Engineer: What surface of the target does the binder cover? The target is a bacterial polymerase beta nucleotidyltransferase domain-containing protein, and the design is a 63-residue minibinder.

Target sequence: MTRQNIKQIAERYKLALIGNNIPVNAIYLFGSYAKGSPRPGSDIDFCVVSNIFGKDDFKEMVIINQIAKRVAPEIEAFPIAEKELKNRSNPFIKEALRTGERLL

Starting binder: MLTKEEREREKEFYYSLLKKFVKRRKALMADDSDDPYIVRGRDSNKRGIKFAIDELIELIEQE

Modelled complex:
């Protein structure tokens, strides 16, 4: 899976999210693809940043991953509120930003 | 056949499990500071937890 192909998948995913009334501020790639160590069957890990997230992280997780499955089954997506992106004490966000790359 | 109220309670149970699995998945991803050559067992655990998360999402959304 090339970086160009991953970016094209992210573009389609953004359009699908917008089509389902989810505005997208950013999409970050993280995990094994961002680290350059993907294995066969590795997920494409995205963080989806939106100003409407942060109310119920788990319902938001459900919705965006259902949409992701219609775009590409390899996507695993994590919703992040824009204000939470500044929370460097959150170990998940810290690692995602340390190793990740903004694609959109 | 479940009533609307029973279905909502069932969904609350699935969300409670989803919360636990998502927390574990995030912890494994955040703790990926270890040498990737040693962590194959952790990668297997990550995949199993993702499978559980995917199944719970389907159960929540099947209606």
């Amino acid at each position: 899976m090339t970086r160009q192909n991953i970016k094209q998948i992210a573009e389609r995913y953004k359009l699908a999210l917008i089509g389902n009334n989810i505005p997208v501020n950013a999409i970050y790639l993280f995990g094994s693809y961002a680290k350059g160590s993907p294995r066969p069957g590795s997920d494409i890990d995205f963080c989806v940043v939106s100003n409407i997230f942060g109310k119920d992280d788990f319902k938001e997780m459900v919705i965006i991953n259902q949409i992701a499955k219609r775009v590409a089954p390899e996507i695993e997506a994590f919703p992040i509120a824009e204000k939470e992106l500044k929370n460097r004490s959150n170990p998940f966000i810290k690692e995602a930003l340390r190793t990740g790359e903004r694609l959109l | 056949m479940l009533t609307k109220e029973e279905r909502e309670r069932e969904k609350e149970f699935y969300y409670s499990l989803l919360k636990k699995f998502v927390k574990r998945r995030k912890a494994l991803m955040a703790d990926d500071s270890d040498d990737p050559y040693i962590v194959r067992g952790r990668d297997s655990n990550k995949r199993g937890i993702k499978f559980a998360i995917d199944e719970l999402i389907e159960l929540i959304e099947q209606e």

Analyst: Two binder helices cover nonpolar patches around the target's Phe58, Val62, Phe78 and Phe92, plus its acidic cluster of Asp43, Asp45 and Glu76. All structures and binding effects here are computed, not measured.

Engineer: The first step gives the binder lysine in place of Arg25, tryptophan in place of Arg40 and glutamate in place of Lys50. Arg25 forms salt bridges with the acidic cluster, Arg40 lies near target Arg39, and Lys50 touches target Asp43 and Glu76. What happens?

Analyst: Predicted binding is much weaker, with no reliable placement of the binder. Glutamate may repel the acids, though the three effects cannot be separated.

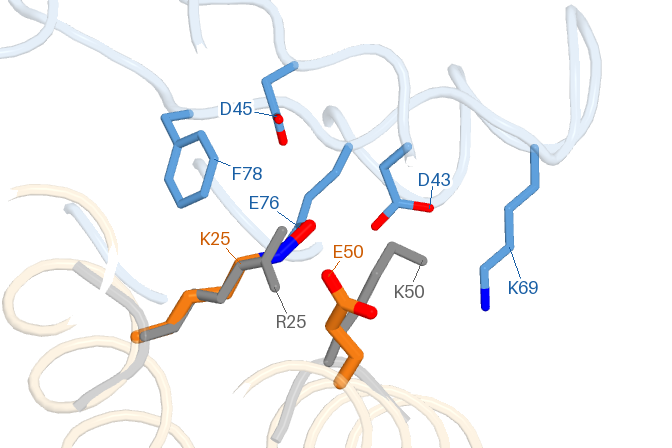
Lysine in place of Arg25 and glutamate in place of Lys50, old side chains gray and new orange, with target Asp43, Asp45 and Glu76 in blue. The close-ups each come from a single predicted structure, whose polar contacts are dashed; the discussion ignores those that don't recur across predictions.

Engineer: What about glutamine in place of Tyr15, which rests on target Phe58, Lys59 and Val62 from the first helix?

Analyst: That is predicted to impair binding, and the pose becomes uncertain. A polar amide probably cannot replace the ring's packing.

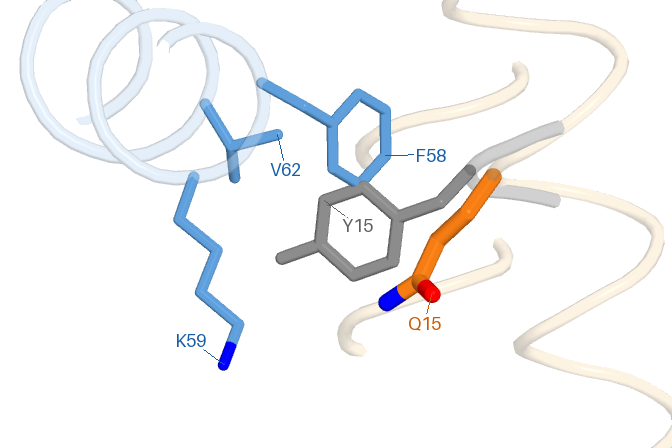
Glutamine in place of Tyr15, with target Phe58, Lys59 and Val62.

Engineer: And threonine in place of that Tyr15, with arginine in place of Lys26, which lies against target Phe78 and Phe92?

Analyst: Predicted binding is weaker, with no dependable contacts to inspect. Losing the ring may again contribute.

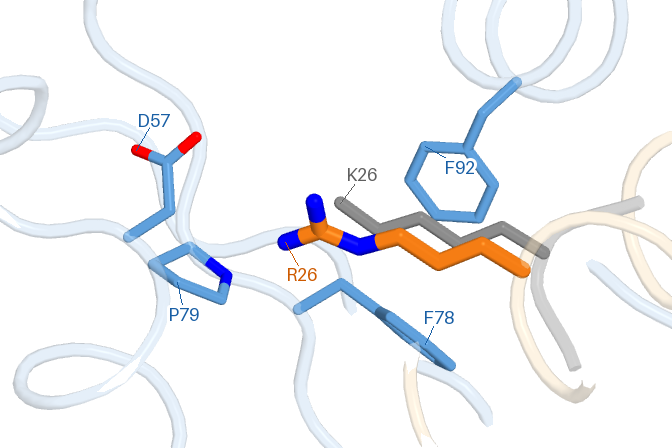
Arginine in place of Lys26, with target Phe78 and Phe92.

Engineer: Next come phenylalanine in place of Leu18, proline in place of Lys26 and alanine in place of Asp54. Leu18 grazes target Phe58 and Val62, and Asp54 pairs with target Lys69.

Analyst: Together they are predicted to impair binding, leaving the pose unresolved. Proline could distort the first helix, and alanine cannot keep the salt bridge.

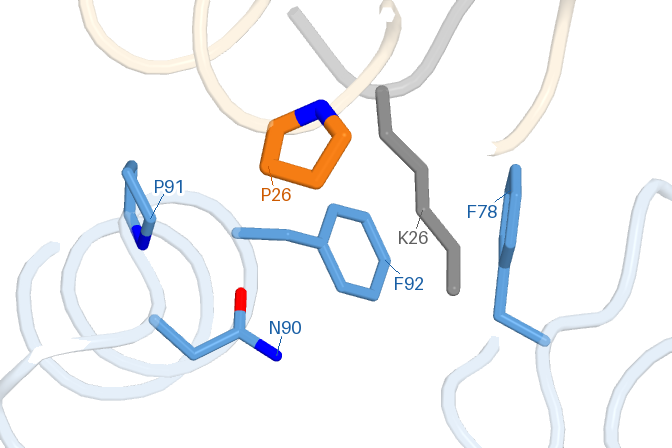
Proline in place of Lys26, with target Phe78, Pro91 and Phe92.

Engineer: How does leucine in place of Tyr15 fare against the target's Phe58 patch?

Analyst: Predicted binding is weaker, and the placement is unsure. Nonpolar character alone seems insufficient, so the ring's size or shape probably matters.

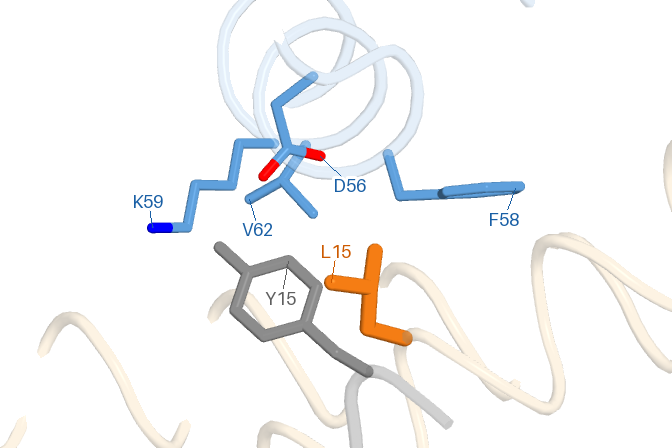
Leucine in place of Tyr15, overlaid on the earlier pose, with target Phe58, Lys59 and Val62.

Engineer: And tyrosine in place of Arg25, the acidic cluster's partner?

Analyst: It is predicted to impair binding greatly. No clear pose emerges, but this design probably depends on those salt bridges. The starting binder remains the current lead.

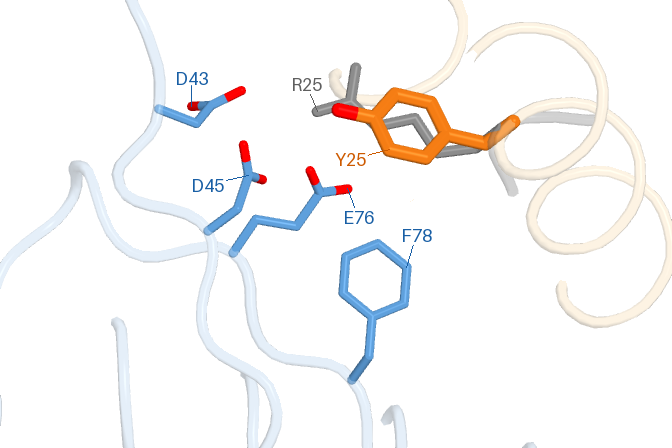
Tyrosine in place of Arg25, overlaid on the earlier pose, with target Asp43, Asp45, Glu76 and Phe78.

Engineer: What about phenylalanine in place of Lys23, a first-helix residue with no consistent target contact?

Analyst: Predicted binding is much stronger, making this the current lead. Phe23 has no consistent contact either. Binder Ile57 gains target Asn65, and binder Arg40 no longer sits near target Arg39, while binder Arg25 and Met29 lose target Asp43 and Asp45, respectively. These shifts do not explain so large a gain.

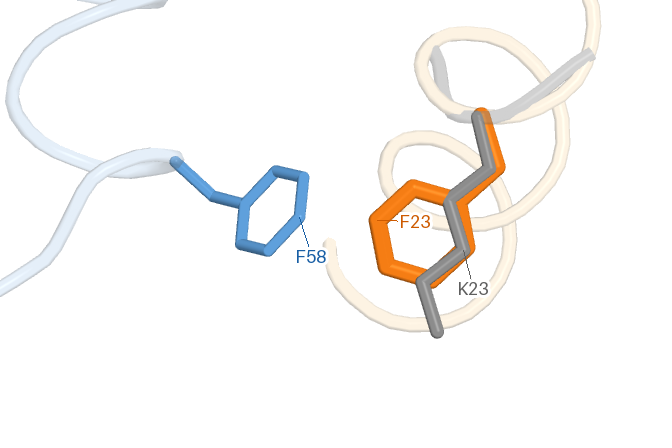
Phenylalanine in place of Lys23, with target Phe58.

Engineer: The next step puts tyrosine in place of Lys26, alanine in place of Ser44 and leucine in place of Ile53. Lys26 meets target Phe78 and Phe92. On the second helix, Ser44 has no regular partner and Ile53 skims target Met61 and Glu76.

Analyst: The set is predicted to improve binding, and all three carry forward. Tyr26 rests on target Phe92, Leu53 settles against target Met61, Val62 and Asn65, and Ala44 stays out of contact. Fuller nonpolar packing may be responsible, though no substitution is isolated.

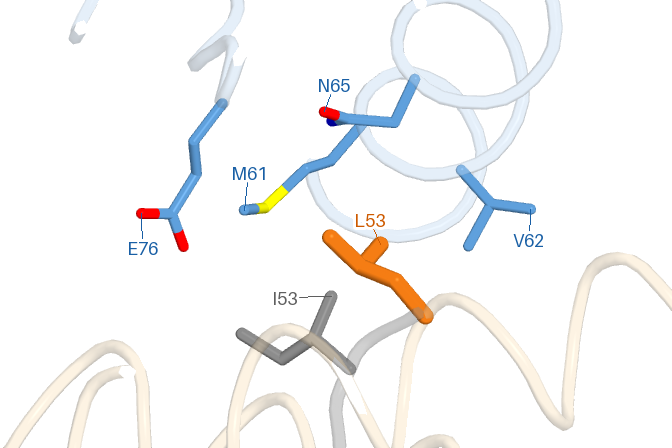
Leucine in place of Ile53, with target Met61, Val62, Asn65 and Glu76.

Engineer: Now arginine in place of Lys19, valine in place of Ala30 and lysine in place of Glu61? The originals respectively touch target Phe58, brush target Glu95 and hydrogen-bond to target Gln66.

Analyst: Predicted binding is far weaker, without a trustworthy pose. Reversing the charge at binder position 61 is one possible cause.

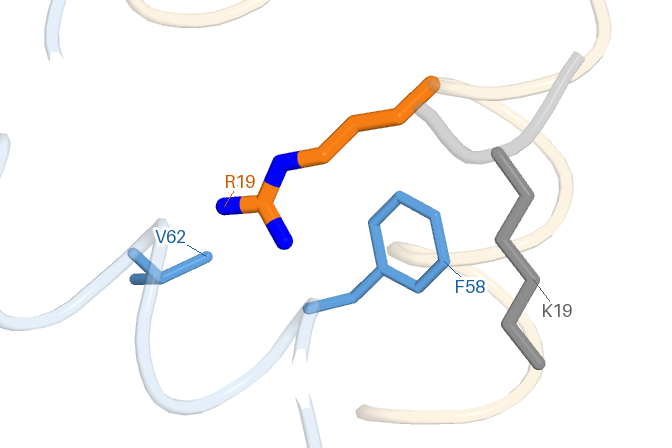
Arginine in place of Lys19, overlaid on the earlier pose, with target Phe58 and Val62.

Engineer: And isoleucine in place of Leu56, which leans on target Val62?

Analyst: Predicted binding is essentially unchanged. Isoleucine keeps that contact, so either shape seems to fit. The current lead retains leucine.

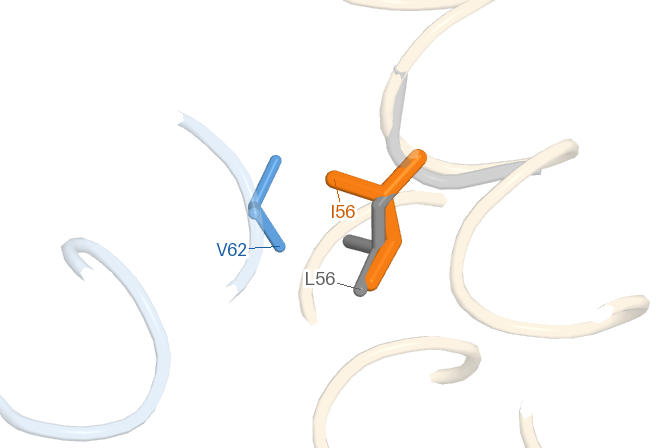
Isoleucine in place of Leu56, with target Val62.

Engineer: What of asparagine in place of Leu53, which sits against target Met61, Val62 and Asn65?

Analyst: This substitution is predicted to impair binding. Asparagine only grazes those three, and its polar amide probably suits the largely nonpolar spot poorly.

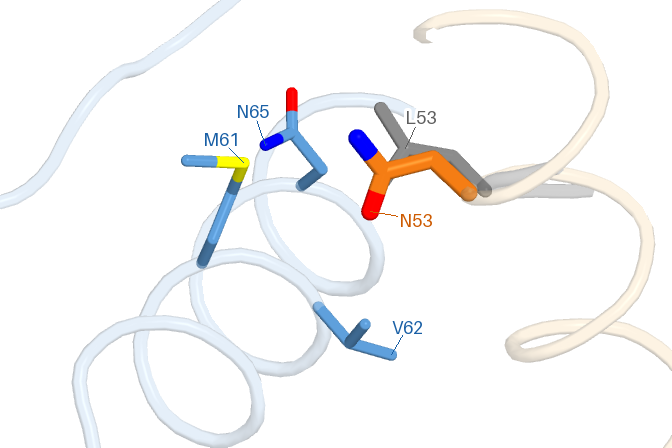
Asparagine in place of Leu53, with target Met61, Val62 and Asn65.

Engineer: Then lysine in place of the same Leu53, with aspartate in place of Glu61, the partner of target Gln66?

Analyst: Predicted binding is much weaker. Asp61 keeps the hydrogen bond. Lys53 loses target Val62 and pairs with target Glu76, while binder Arg25 loses its salt bridges. Lysine may compete with that arginine while giving up packing.

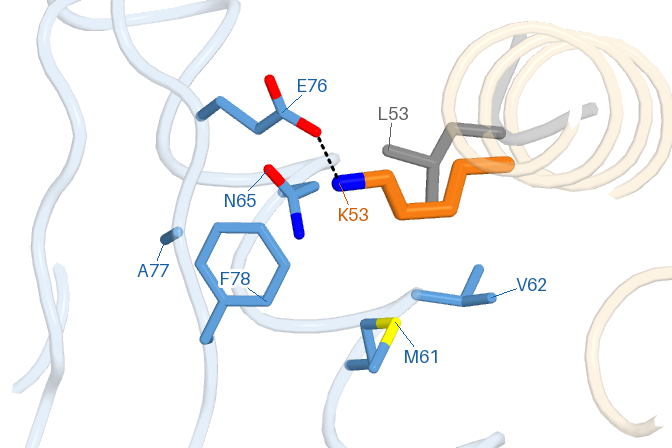
Lysine in place of Leu53, with target Met61, Val62, Asn65 and Glu76.

Engineer: How about valine in place of Met29 and phenylalanine in place of Ala30? Met29 touches target Phe30, Phe92 and Glu95, and Ala30 just reaches that glutamate.

Analyst: They are predicted to impair binding severely, and the pose is indeterminate. Valine may be too short, or phenylalanine too bulky.

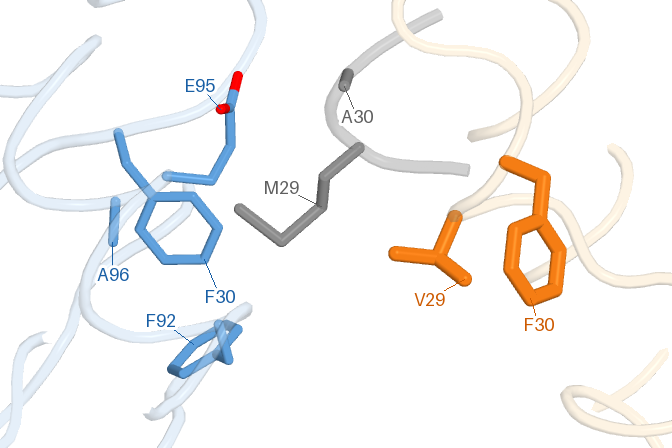
Valine in place of Met29 and phenylalanine in place of Ala30, overlaid on the earlier pose, with target Phe30, Phe92 and Glu95.

Engineer: Next are isoleucine in place of Val22, tyrosine in place of Arg25 and methionine in place of Leu53. Val22 meets target Phe58 and Met61, Arg25 pairs with target Asp45 and Glu76, and Leu53 covers target Met61, Val62 and Asn65.

Analyst: Predicted binding is far weaker, with no reliable arrangement. Lost salt bridges or disturbed packing could be responsible.

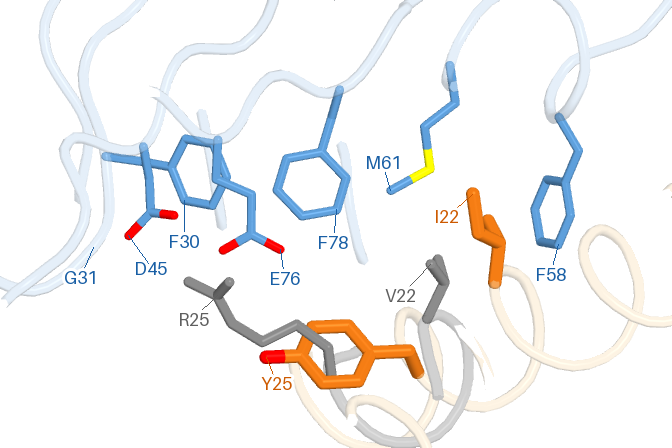
Isoleucine in place of Val22 and tyrosine in place of Arg25, with target Asp45, Phe58, Met61 and Glu76.

Engineer: And tyrosine in place of that same Arg25, with valine in place of Ile60, which lightly touches target Val62?

Analyst: This pair is predicted to improve binding and gives the new current lead. Tyr25 and binder Ile49 both lie against target Phe78, while Val60 skims target Val62 and Gln66. Since tyrosine fares badly in the starting binder, packing gained in the meantime may make arginine dispensable, but valine's share is unknown.

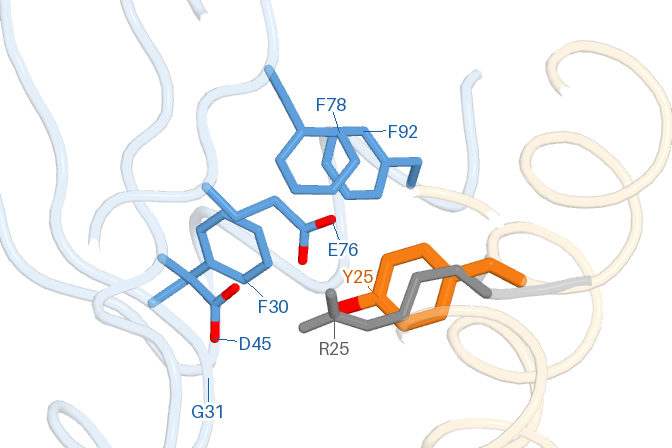
Tyrosine in place of Arg25, with target Asp45, Glu76 and Phe78.

Engineer: What about phenylalanine in place of Tyr37, on the second helix with no lasting target contact?

Analyst: Predicted binding stays about level. Phenylalanine also lacks a partner, suggesting the hydroxyl matters little. Tyr37 stays.

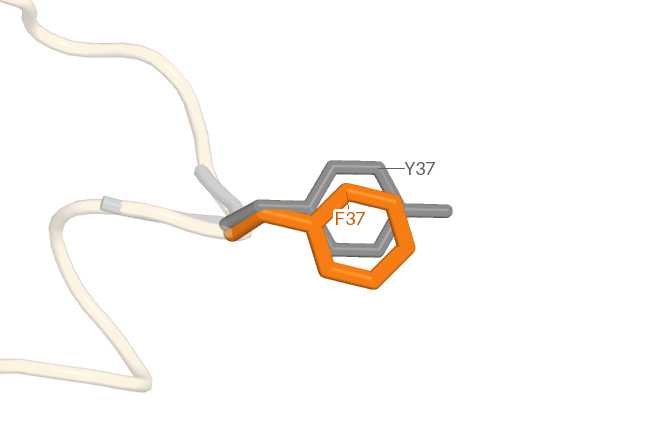
Phenylalanine in place of Tyr37, with no target residue near enough to draw.

Engineer: Now valine in place of Tyr26, which covers target Phe78 and Phe92, and tyrosine in place of Glu61, which hydrogen-bonds to target Gln66?

Analyst: Predicted binding is weaker. Val26 touches target Pro91 and Phe92 but misses Phe78, and Tyr61 meets target Gln66 without the hydrogen bond. Either loss could matter.

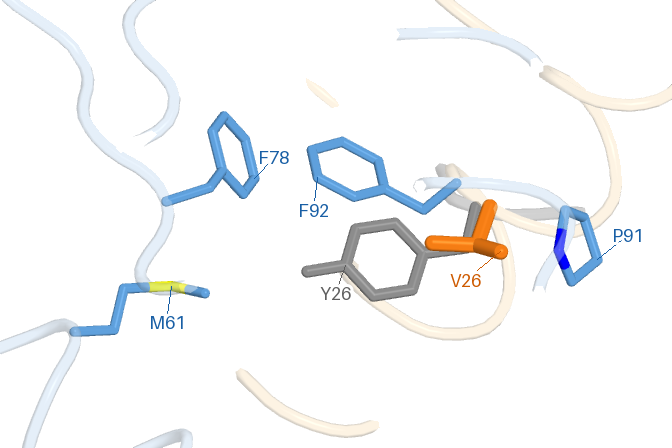
Valine in place of Tyr26, with target Phe78, Pro91 and Phe92.

Engineer: And methionine in place of Leu53 alone, against target Met61, Val62 and Asn65?

Analyst: That is predicted to impair binding sharply, leaving no credible pose. The site seems to prefer leucine's branched shape. Methionine might therefore also explain the earlier step combining it with Ile22 and Tyr25.

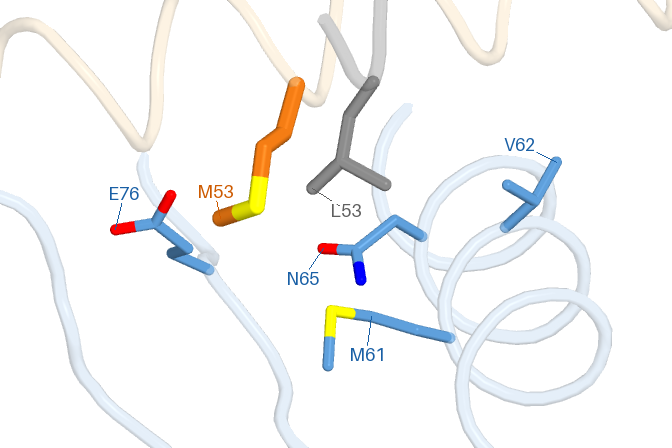
Methionine in place of Leu53, overlaid on the earlier pose, with target Met61, Val62 and Asn65.

Engineer: Which design is best overall?

Analyst: The current lead, carrying Phe23, Tyr25, Tyr26, Ala44, Leu53 and Val60. Its predicted binding is far stronger than the starting binder's, and its interface is modelled with confidence.

Final binder: MLTKEEREREKEFYYSLLKKFVFRYYALMADDSDDPYIVRGRDANKRGIKFALDELIELVEQE

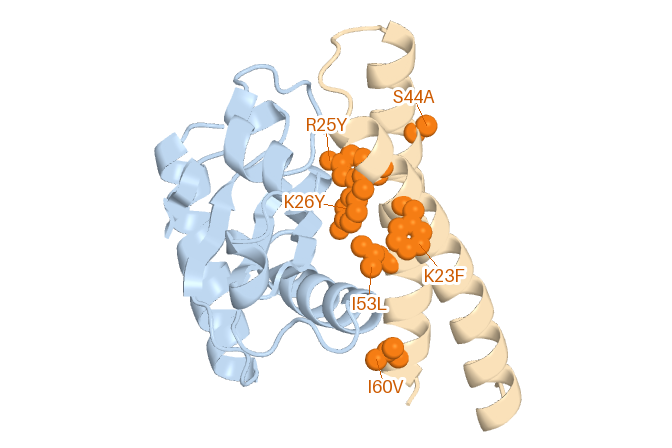
The final complex, target pale blue and binder pale orange, with side chains that differ from the start as orange spheres.

Engineer: So what does this target want from a binder?

Analyst: The predictions favor well-fitted nonpolar packing. Binder Tyr15, Leu18, Val22 and, in the final complex, Phe23 gather around target Phe58, while Leu53 fits against target Met61, Val62 and Asn65. Binder Tyr25, Tyr26, Met29 and Ile49 cover the target's Phe30, Phe78 and Phe92. Polar partners complete the interface: binder Lys46 now pairs with the acidic cluster, Asp54 with target Lys69, and Glu61 with target Gln66.

Single substitutions most clearly support tyrosine at binder position 15, phenylalanine at 23 and leucine at 53, while 37 and 56 tolerate close relatives. Tyrosine at 25 is favored only in a suitable background. The predictions argue against losing the ring at 15 or putting a polar residue or methionine at 53, and, less directly, against proline or valine at 26 and a shorter side chain at 29.